The target is ferrous iron transport protein A from an Acidobacteriota bacterium.

Target sequence: MTLSRVDSGEVTLKAIRGGRGLRARLYSFGLTPGARFSVLRREGCGRLMIRVRDSVFALGQGMAEKMVVE

Starting nanobody, numbered sequentially: QVQLVESGGGSVQAGGSLRLSCAASGSTSRISIFGWFRQAPGKEREGVAALIKNLDMFYYADSVKGRFTVSLDNAKNTVYLQMNSLKPEDTALYYCAAASPGRPSPLSPSVYDYWGQGTQVTVSA

Structure prediction before any mutation:
């Protein structure tokens, strides 16, 4: 399923739907295939608050729809 | 050659809200990261919030998580910082900053190429 459907919990990234440039940029933030990370909550604006290793940031629905997780 | 002009600062009581604006002009087509920083008297400038518009990624300092929201209006090239539940410790001069893409430390001032002159936010108890 896509990350946009997750409200909370731990997930594993399987794939990113996008070109080489987009994938490379996301990889530099630790979002690589096989990476485990947490969805902490969905904010009122629809953004997902996520934790990847030591980093916590919010992710918009447009990008979350491109990220396949399990 | 990017110019950044902040506005929306002012005085507010604790618990109040303010919305800061940062209008970007000039050669903005390659700018994809915007950040908000603040500096209180006698302290170092610190990162508050940032966005990477191409990736829809939004970063917040621990001290402001849940209270501040950064956003972008692409049509106006204007970045906003919505500040809710303000505390006296949020009192500072707030700066807008911008950079080209590919920077993995968006709350670090060293990754930014362009800076505004700042807008004062004062929060009274």
């Amino acid at each position: 399923m896509t990350l946009s459907r997750v409200d909370s919990g731990e997930v594993t990234l399987k794939a990113i739907r996008g070109g080489r440039g987009l994938r490379a940029r996301l990889y530099s933030f630790g979002l690589t295939p096989g990476a485990r990370f947490s969805v902490l909550r969905r904010e009122g604006c629809g953004r997902l608050m996520i934790r990847v290793r030591d980093s916590v940031f919010a992710l918009g629905q447009g990008m979350a729809e491109k990220m396949v997780v399990e | 050659q990017v110019q950044l002009v902040e506005s929306g600062g002012g005085s507010v009581q604790a618990g109040g809200s303010l919305r800061l604006s940062c209008a970007a002009s000039g050669s903005t087509s390659r700018i994809s990261i915007f950040g908000w920083f603040r500096q209180a008297p006698g302290k170092e400038r610190e990162g508050v919030a940032a966005l990477i518009k191409n990736l829809d990624m939004f970063y917040y300092a621990d001290s402001v998580k849940g209270r501040f929201t950064v956003s972008l209006d692409n049509a106006k090239n204007t970045v906003y910082l919505q500040m809710n539940s303000l505390k006296p410790e949020d009192t500072a001069l707030y700066y807008c900053a911008a950079a080209s893409p590919g920077r993995p430390s968006p709350l670090s001032p060293s990754v930014y190429d362009y800076w505004g002159q700042g807008t004062q936010v004062t929060v009274s108890a």

All structures and binding effects here are computed predictions, not measurements.

Binder CDR2 residues Leu55 and Tyr59 touch target Arg25, Leu26, Phe29 and Met63, and target Phe57, respectively; CDR3's Pro104 makes no lasting contact. Leu55Met, Tyr59Phe and Pro104Lys: good idea or bad idea?

Result: Neither; predicted binding holds steady, and the baseline stays. Met55 loses target Phe29, while Phe59 gains it and Lys104 grazes it. Binder Asp56 adds a hydrogen bond to target Gly62's backbone. Gains and losses may cancel.

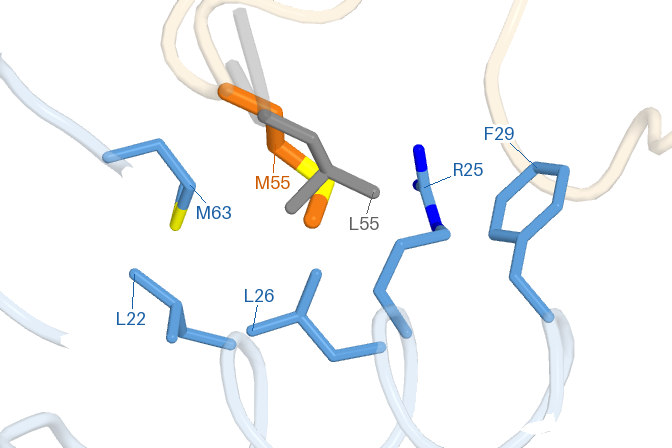
Leu55Met beside target Arg25, Leu26, Phe29 and Met63, with the old side chain gray, the new orange and target residues blue. Only one of the repeated predictions is pictured each time, with dashes for its possible hydrogen bonds; the text follows the consensus of the predictions, so the two can differ.

Can Leu55Ile with Tyr59Phe, at those same CDR2 contacts, be regarded as beneficial?

Result: No, the pair is predicted to be inconsequential and is not kept. Ile55 touches only target Leu22 and Arg25, but Phe59 adds target Phe29 and binder Met57 reaches target Leu59, perhaps compensating.

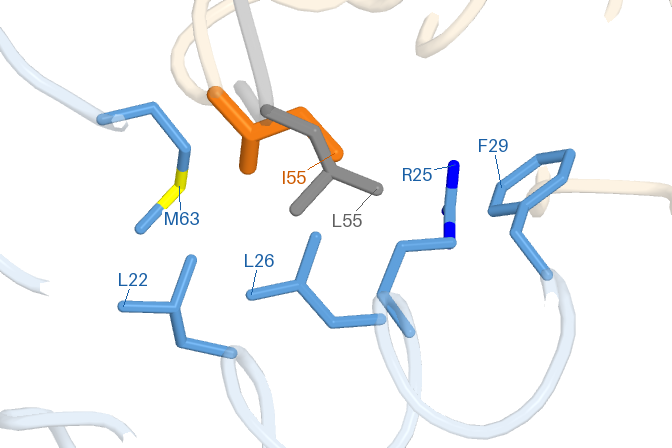
Leu55Ile beside target Leu22, Arg25, Leu26 and Phe29.

Binder Phe58, in CDR2, rests against target Arg47 and Ala58, hydrogen-bonding to the latter backbone to backbone. What do Leu55Phe, Phe58His and Tyr59Phe do to affinity?

Result: They lower it sharply in the prediction, leaving no reliable placement. Since Phe59 was tolerated earlier, crowding at 55 or a more polar ring at 58 is the likelier cause.

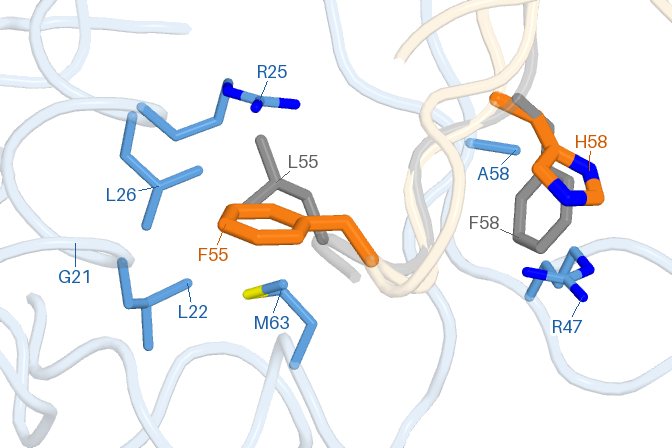
Leu55Phe and Phe58His near target Arg25, Leu26, Arg47 and Ala58.

CDR2's Asn54 brushes target Leu22, Arg25 and Met63. Up, down or flat: how does Asn54Asp with Leu55Ile affect binding?

Result: Predicted binding goes down. Yet Asp54 forms a salt bridge with target Arg25, and Ile55 keeps leucine's partners. The contacts don't explain the loss.

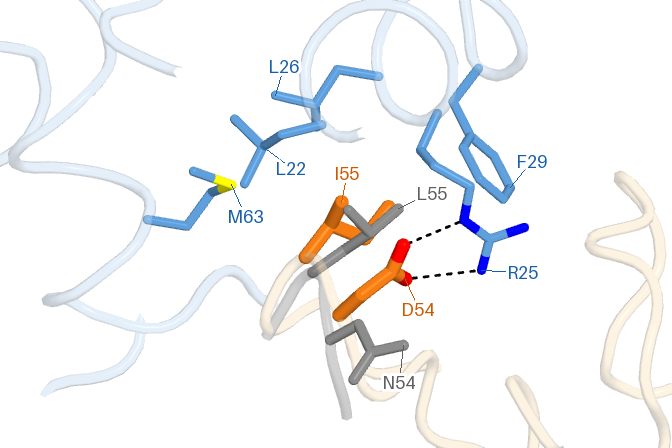
Asn54Asp and Leu55Ile near target Arg25, Leu26 and Phe29.

CDR2's Asp56 lies against target Gly60, their backbones hydrogen-bonded, while binder Phe58 meets target Arg47 and Ala58. Asp56Ile and Phe58Tyr: good idea or bad?

Result: Bad; predicted binding drops steeply, and the binder's position becomes uncertain. Branched, nonpolar isoleucine may fit poorly against polar target backbone, though neither mutation is isolated.

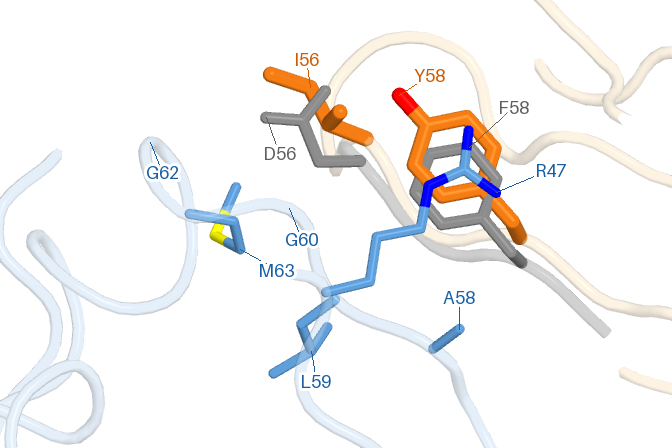
Asp56Ile and Phe58Tyr near target Arg47, Ala58 and Gly60.

Binder Asp56 contacts target Gly60, and CDR3's Gly102 skims target Arg25. Is Asp56Glu with Gly102Ala beneficial?

Result: Yes, by prediction, and both enter the baseline. Glu56 keeps the Gly60 bond and also touches target Gly62, hydrogen-bonding to its backbone. Ala102 makes no regular contact. Glutamate's longer reach toward the start of a target helix plausibly helps, since backbone NH groups there welcome negative charge.

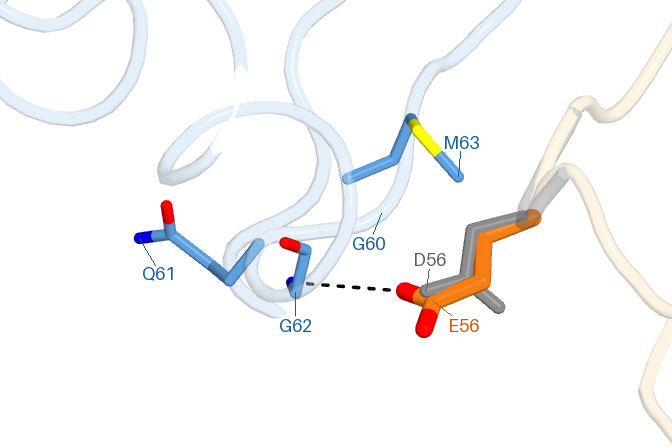
Asp56Glu beside target Gly60, Gln61, Gly62 and Met63.

Binder Phe58 and Tyr59 lie along the target strand bearing Phe57 and Ala58. What do Phe58Tyr and Tyr59Arg do to affinity?

Result: Predicted affinity falls greatly. Tyr58 preserves the old contacts, but Arg59 trades target Phe57 for a hydrogen bond to target Val56's backbone. Losing that aromatic pairing probably matters, even though binder Met57 gains target Leu59.

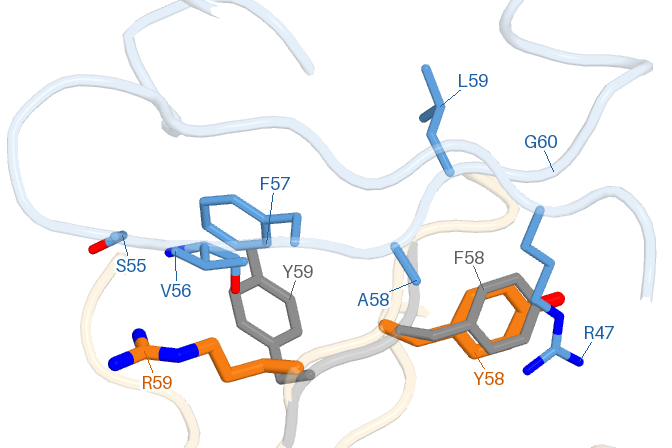
Phe58Tyr and Tyr59Arg near target Arg47, Val56, Phe57 and Ala58.

CDR2's Met57 touches target Phe29 and Phe57, while CDR3's Arg103 just reaches that Phe29. Up, down or flat for Met57Val with Arg103Met?

Result: Far down in predicted binding, with no dependable arrangement. Valine may be too short to span both target rings.

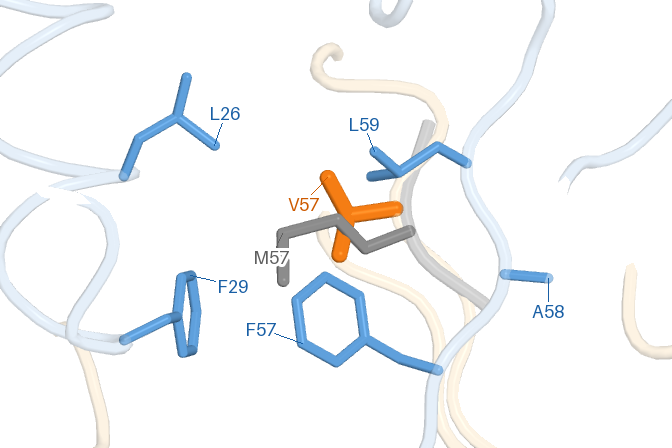
Met57Val near target Phe29, Phe57 and Leu59.

Binder Leu55 now sits against target Arg25, Leu26 and Phe29, and binder Glu56 bonds to target Gly60 and Gly62. Leu55Asp and Glu56Leu: good idea or bad?

Result: Bad; predicted binding plunges, and no convincing complex emerges. The pair puts charge on a largely oily patch and removes a hydrogen-bonding side chain; either could hurt.

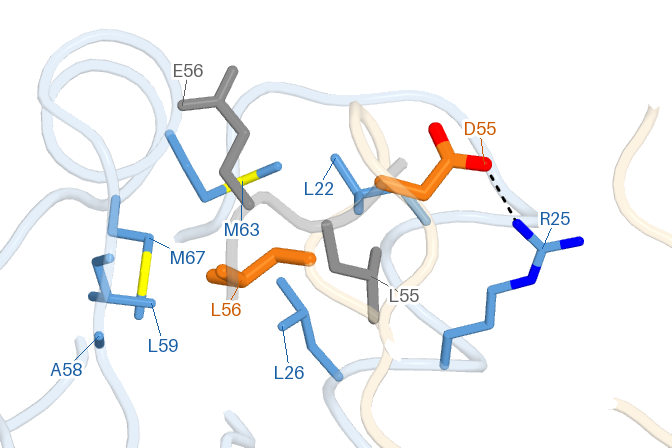
Leu55Asp and Glu56Leu near target Arg25, Leu26 and Met63.

Ile52 and Met57, both in CDR2, lean on target Phe29. Can Ile52Pro with Met57Glu be considered beneficial?

Result: No, it is predicted to be severely detrimental, and the docking is uncertain. Proline may distort the loop, and glutamate is likely costly to bury beside aromatic rings.

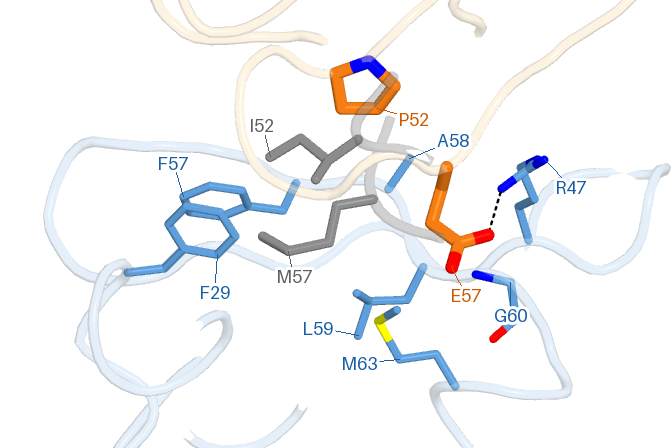
Ile52Pro and Met57Glu near target Phe29 and Phe57.

Binder Leu55 touches target Arg25, Leu26 and Phe29; binder Arg103 only grazes the last. What do Leu55Ile and Arg103Ser do to affinity?

Result: They greatly lower predicted affinity, and the binder has no trustworthy position. Isoleucine was tolerated alongside Phe59, so its effect may depend on its neighbours, or the serine may contribute.

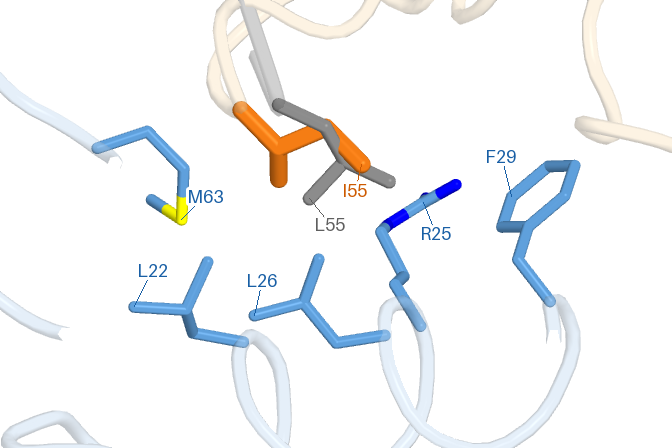
Leu55Ile beside target Arg25, Leu26 and Phe29.

In the baseline, binder Asn54 lightly touches target Arg25 and Met63, and binder Pro104 brushes target Phe29. Up, down or flat for Asn54Thr with Pro104Arg?

Result: Up in predicted binding, giving a new baseline. Thr54 hydrogen-bonds to target Arg25, and Arg104 settles against target Phe29, possibly through attraction between its positive charge and the ring. Either or both may account for the gain.

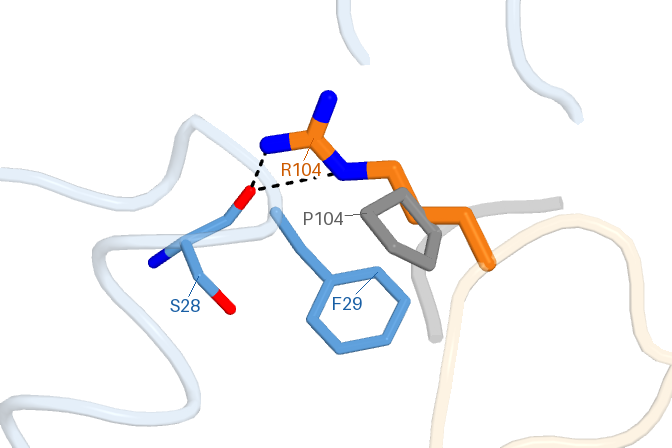
Pro104Arg beside target Ser28 and Phe29.

Binder Leu55 still covers the target's Leu26 patch, and binder Phe58 meets target Arg47 and Ala58. Leu55Gln and Phe58Trp: good idea or bad?

Result: Bad; predicted binding falls heavily, without a clear docking geometry. Glutamine may be too polar for its site, or tryptophan too large.

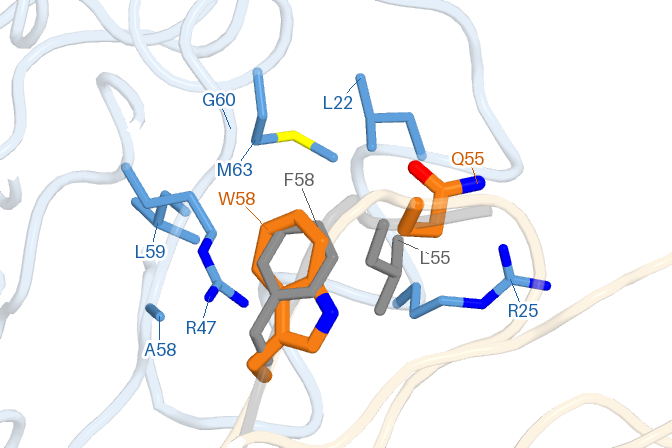
Leu55Gln and Phe58Trp near target Arg25, Arg47 and Ala58.

Binder Glu56 now hydrogen-bonds to the backbones of target Gly60, Gly62 and Met63, and binder Phe58 lies against target Arg47. Is Glu56Tyr with Phe58Ser beneficial?

Result: No, the prediction is strongly detrimental, with no credible placement. Losing both the carboxylate and the ring at 58 probably weakens two anchors.

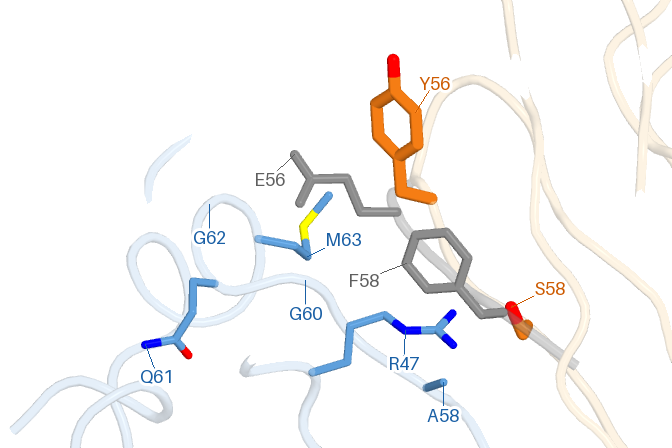
Glu56Tyr and Phe58Ser near target Arg47, Gly60, Gly62 and Met63.

Binder Phe58 contacts target Arg47 and Ala58, and binder Tyr59 contacts target Phe57. What do Phe58Trp and Tyr59Asp do to affinity?

Result: They cut predicted affinity sharply, leaving the complex ill-defined. As with Arg59, a charged residue replaces an aromatic partner, though tryptophan's bulk could also be responsible.

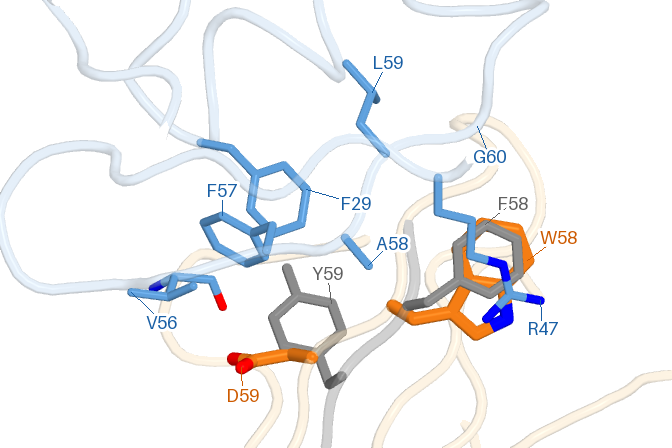
Phe58Trp and Tyr59Asp near target Arg47, Phe57 and Ala58.

Binder Ile52 touches target Phe29, and binder Phe58 adjoins target Arg47. Up, down or flat for Ile52His with Phe58Asp?

Result: Predicted binding goes far down, and the orientation is unresolved. Both mutations give up hydrophobic surface, which any attraction between aspartate and target Arg47 apparently cannot offset.

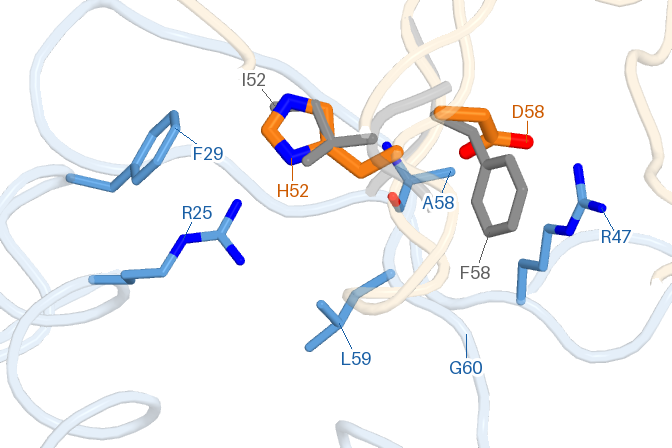
Ile52His and Phe58Asp laid onto the earlier design's pose, near target Phe29, Arg47 and Ala58.

CDR1's Ile33 has no persistent target contact, while binder Phe58 lies on target Arg47 and Ala58. Ile33Thr and Phe58Tyr: good idea or bad?

Result: Good; predicted affinity rises, and both are kept. Thr33 also lacks steady contact and Tyr58 repeats phenylalanine's interactions, so contacts leave the gain unexplained. Tyrosine's earlier losses probably came from its companions, Asp56Ile and Tyr59Arg.

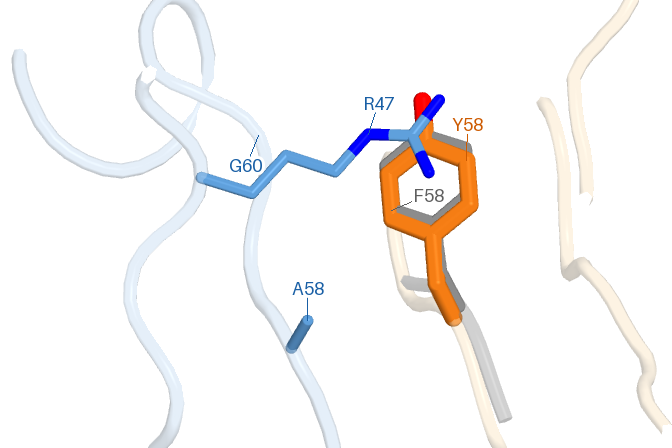
Phe58Tyr beside target Arg47, Ala58 and Gly60.

CDR1's Ser32 and CDR3's Ser105 make no lasting contact, and binder Arg103 skims target Phe29. Can Ser32Glu, Arg103Ser and Ser105Arg be regarded as beneficial?

Result: Yes, they are predicted to be beneficial, and all three join the baseline. Glu32 forms a salt bridge with target Arg25, a plausible but unisolated source of the gain. Ser103 still grazes target Phe29, and Arg105 has no regular partner. Serine's tolerance here points toward Leu55Ile in their earlier pairing.

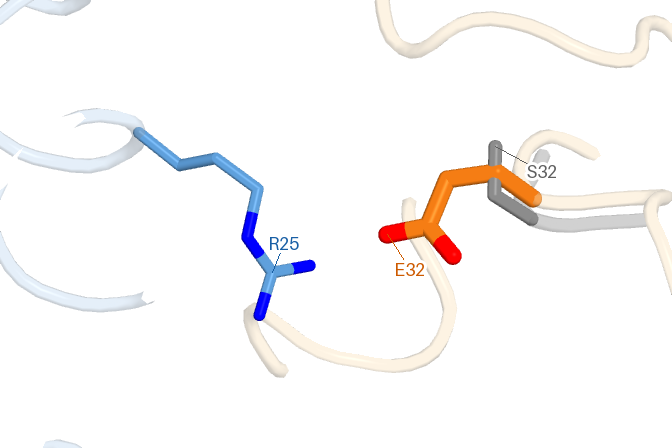
Ser32Glu beside target Arg25.

This last variant is the best overall, with a confidently modelled interface and far better predicted binding than the start. It carries Ser32Glu, Ile33Thr, Asn54Thr, Asp56Glu, Phe58Tyr, Gly102Ala, Arg103Ser, Pro104Arg and Ser105Arg.

Final sequence: QVQLVESGGGSVQAGGSLRLSCAASGSTSRIETFGWFRQAPGKEREGVAALIKTLEMYYYADSVKGRFTVSLDNAKNTVYLQMNSLKPEDTALYYCAAASPASRRPLSPSVYDYWGQGTQVTVSA

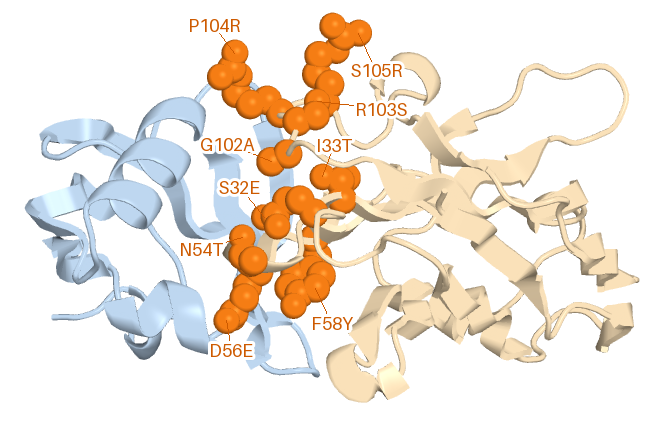
The final complex, target pale blue and binder pale orange, with side chains that differ from the start as orange spheres.

The predictions favor an interface carried by CDR2. Binder Ile52, Leu55 and Met57 supply hydrophobic side chains around target Phe29, and an aromatic residue at binder 59 meets target Phe57. Binder 58 suits tyrosine or phenylalanine against target Arg47, with its backbone bonded to target Ala58. Framework Tyr60 and the backbone of Val70 also hydrogen-bond to that arginine.

Around this core, the predictions favor binder Glu56 at the backbone of target Gly62 and Met63, binder Thr54 and Glu32 facing target Arg25, and binder Arg104 against target Phe29 and bonded to target Ser28's backbone.

They disfavor variants with charged or strongly polar replacements at binder 52, 55, 57 or 59, proline at 52, valine at 57, hydrophobic residues at 56, or histidine, tryptophan or small polar residues at 58. Isoleucine at 55 is unreliable, and a new salt bridge does not guarantee a gain. Because mutations always came in groups, each preference remains an inference.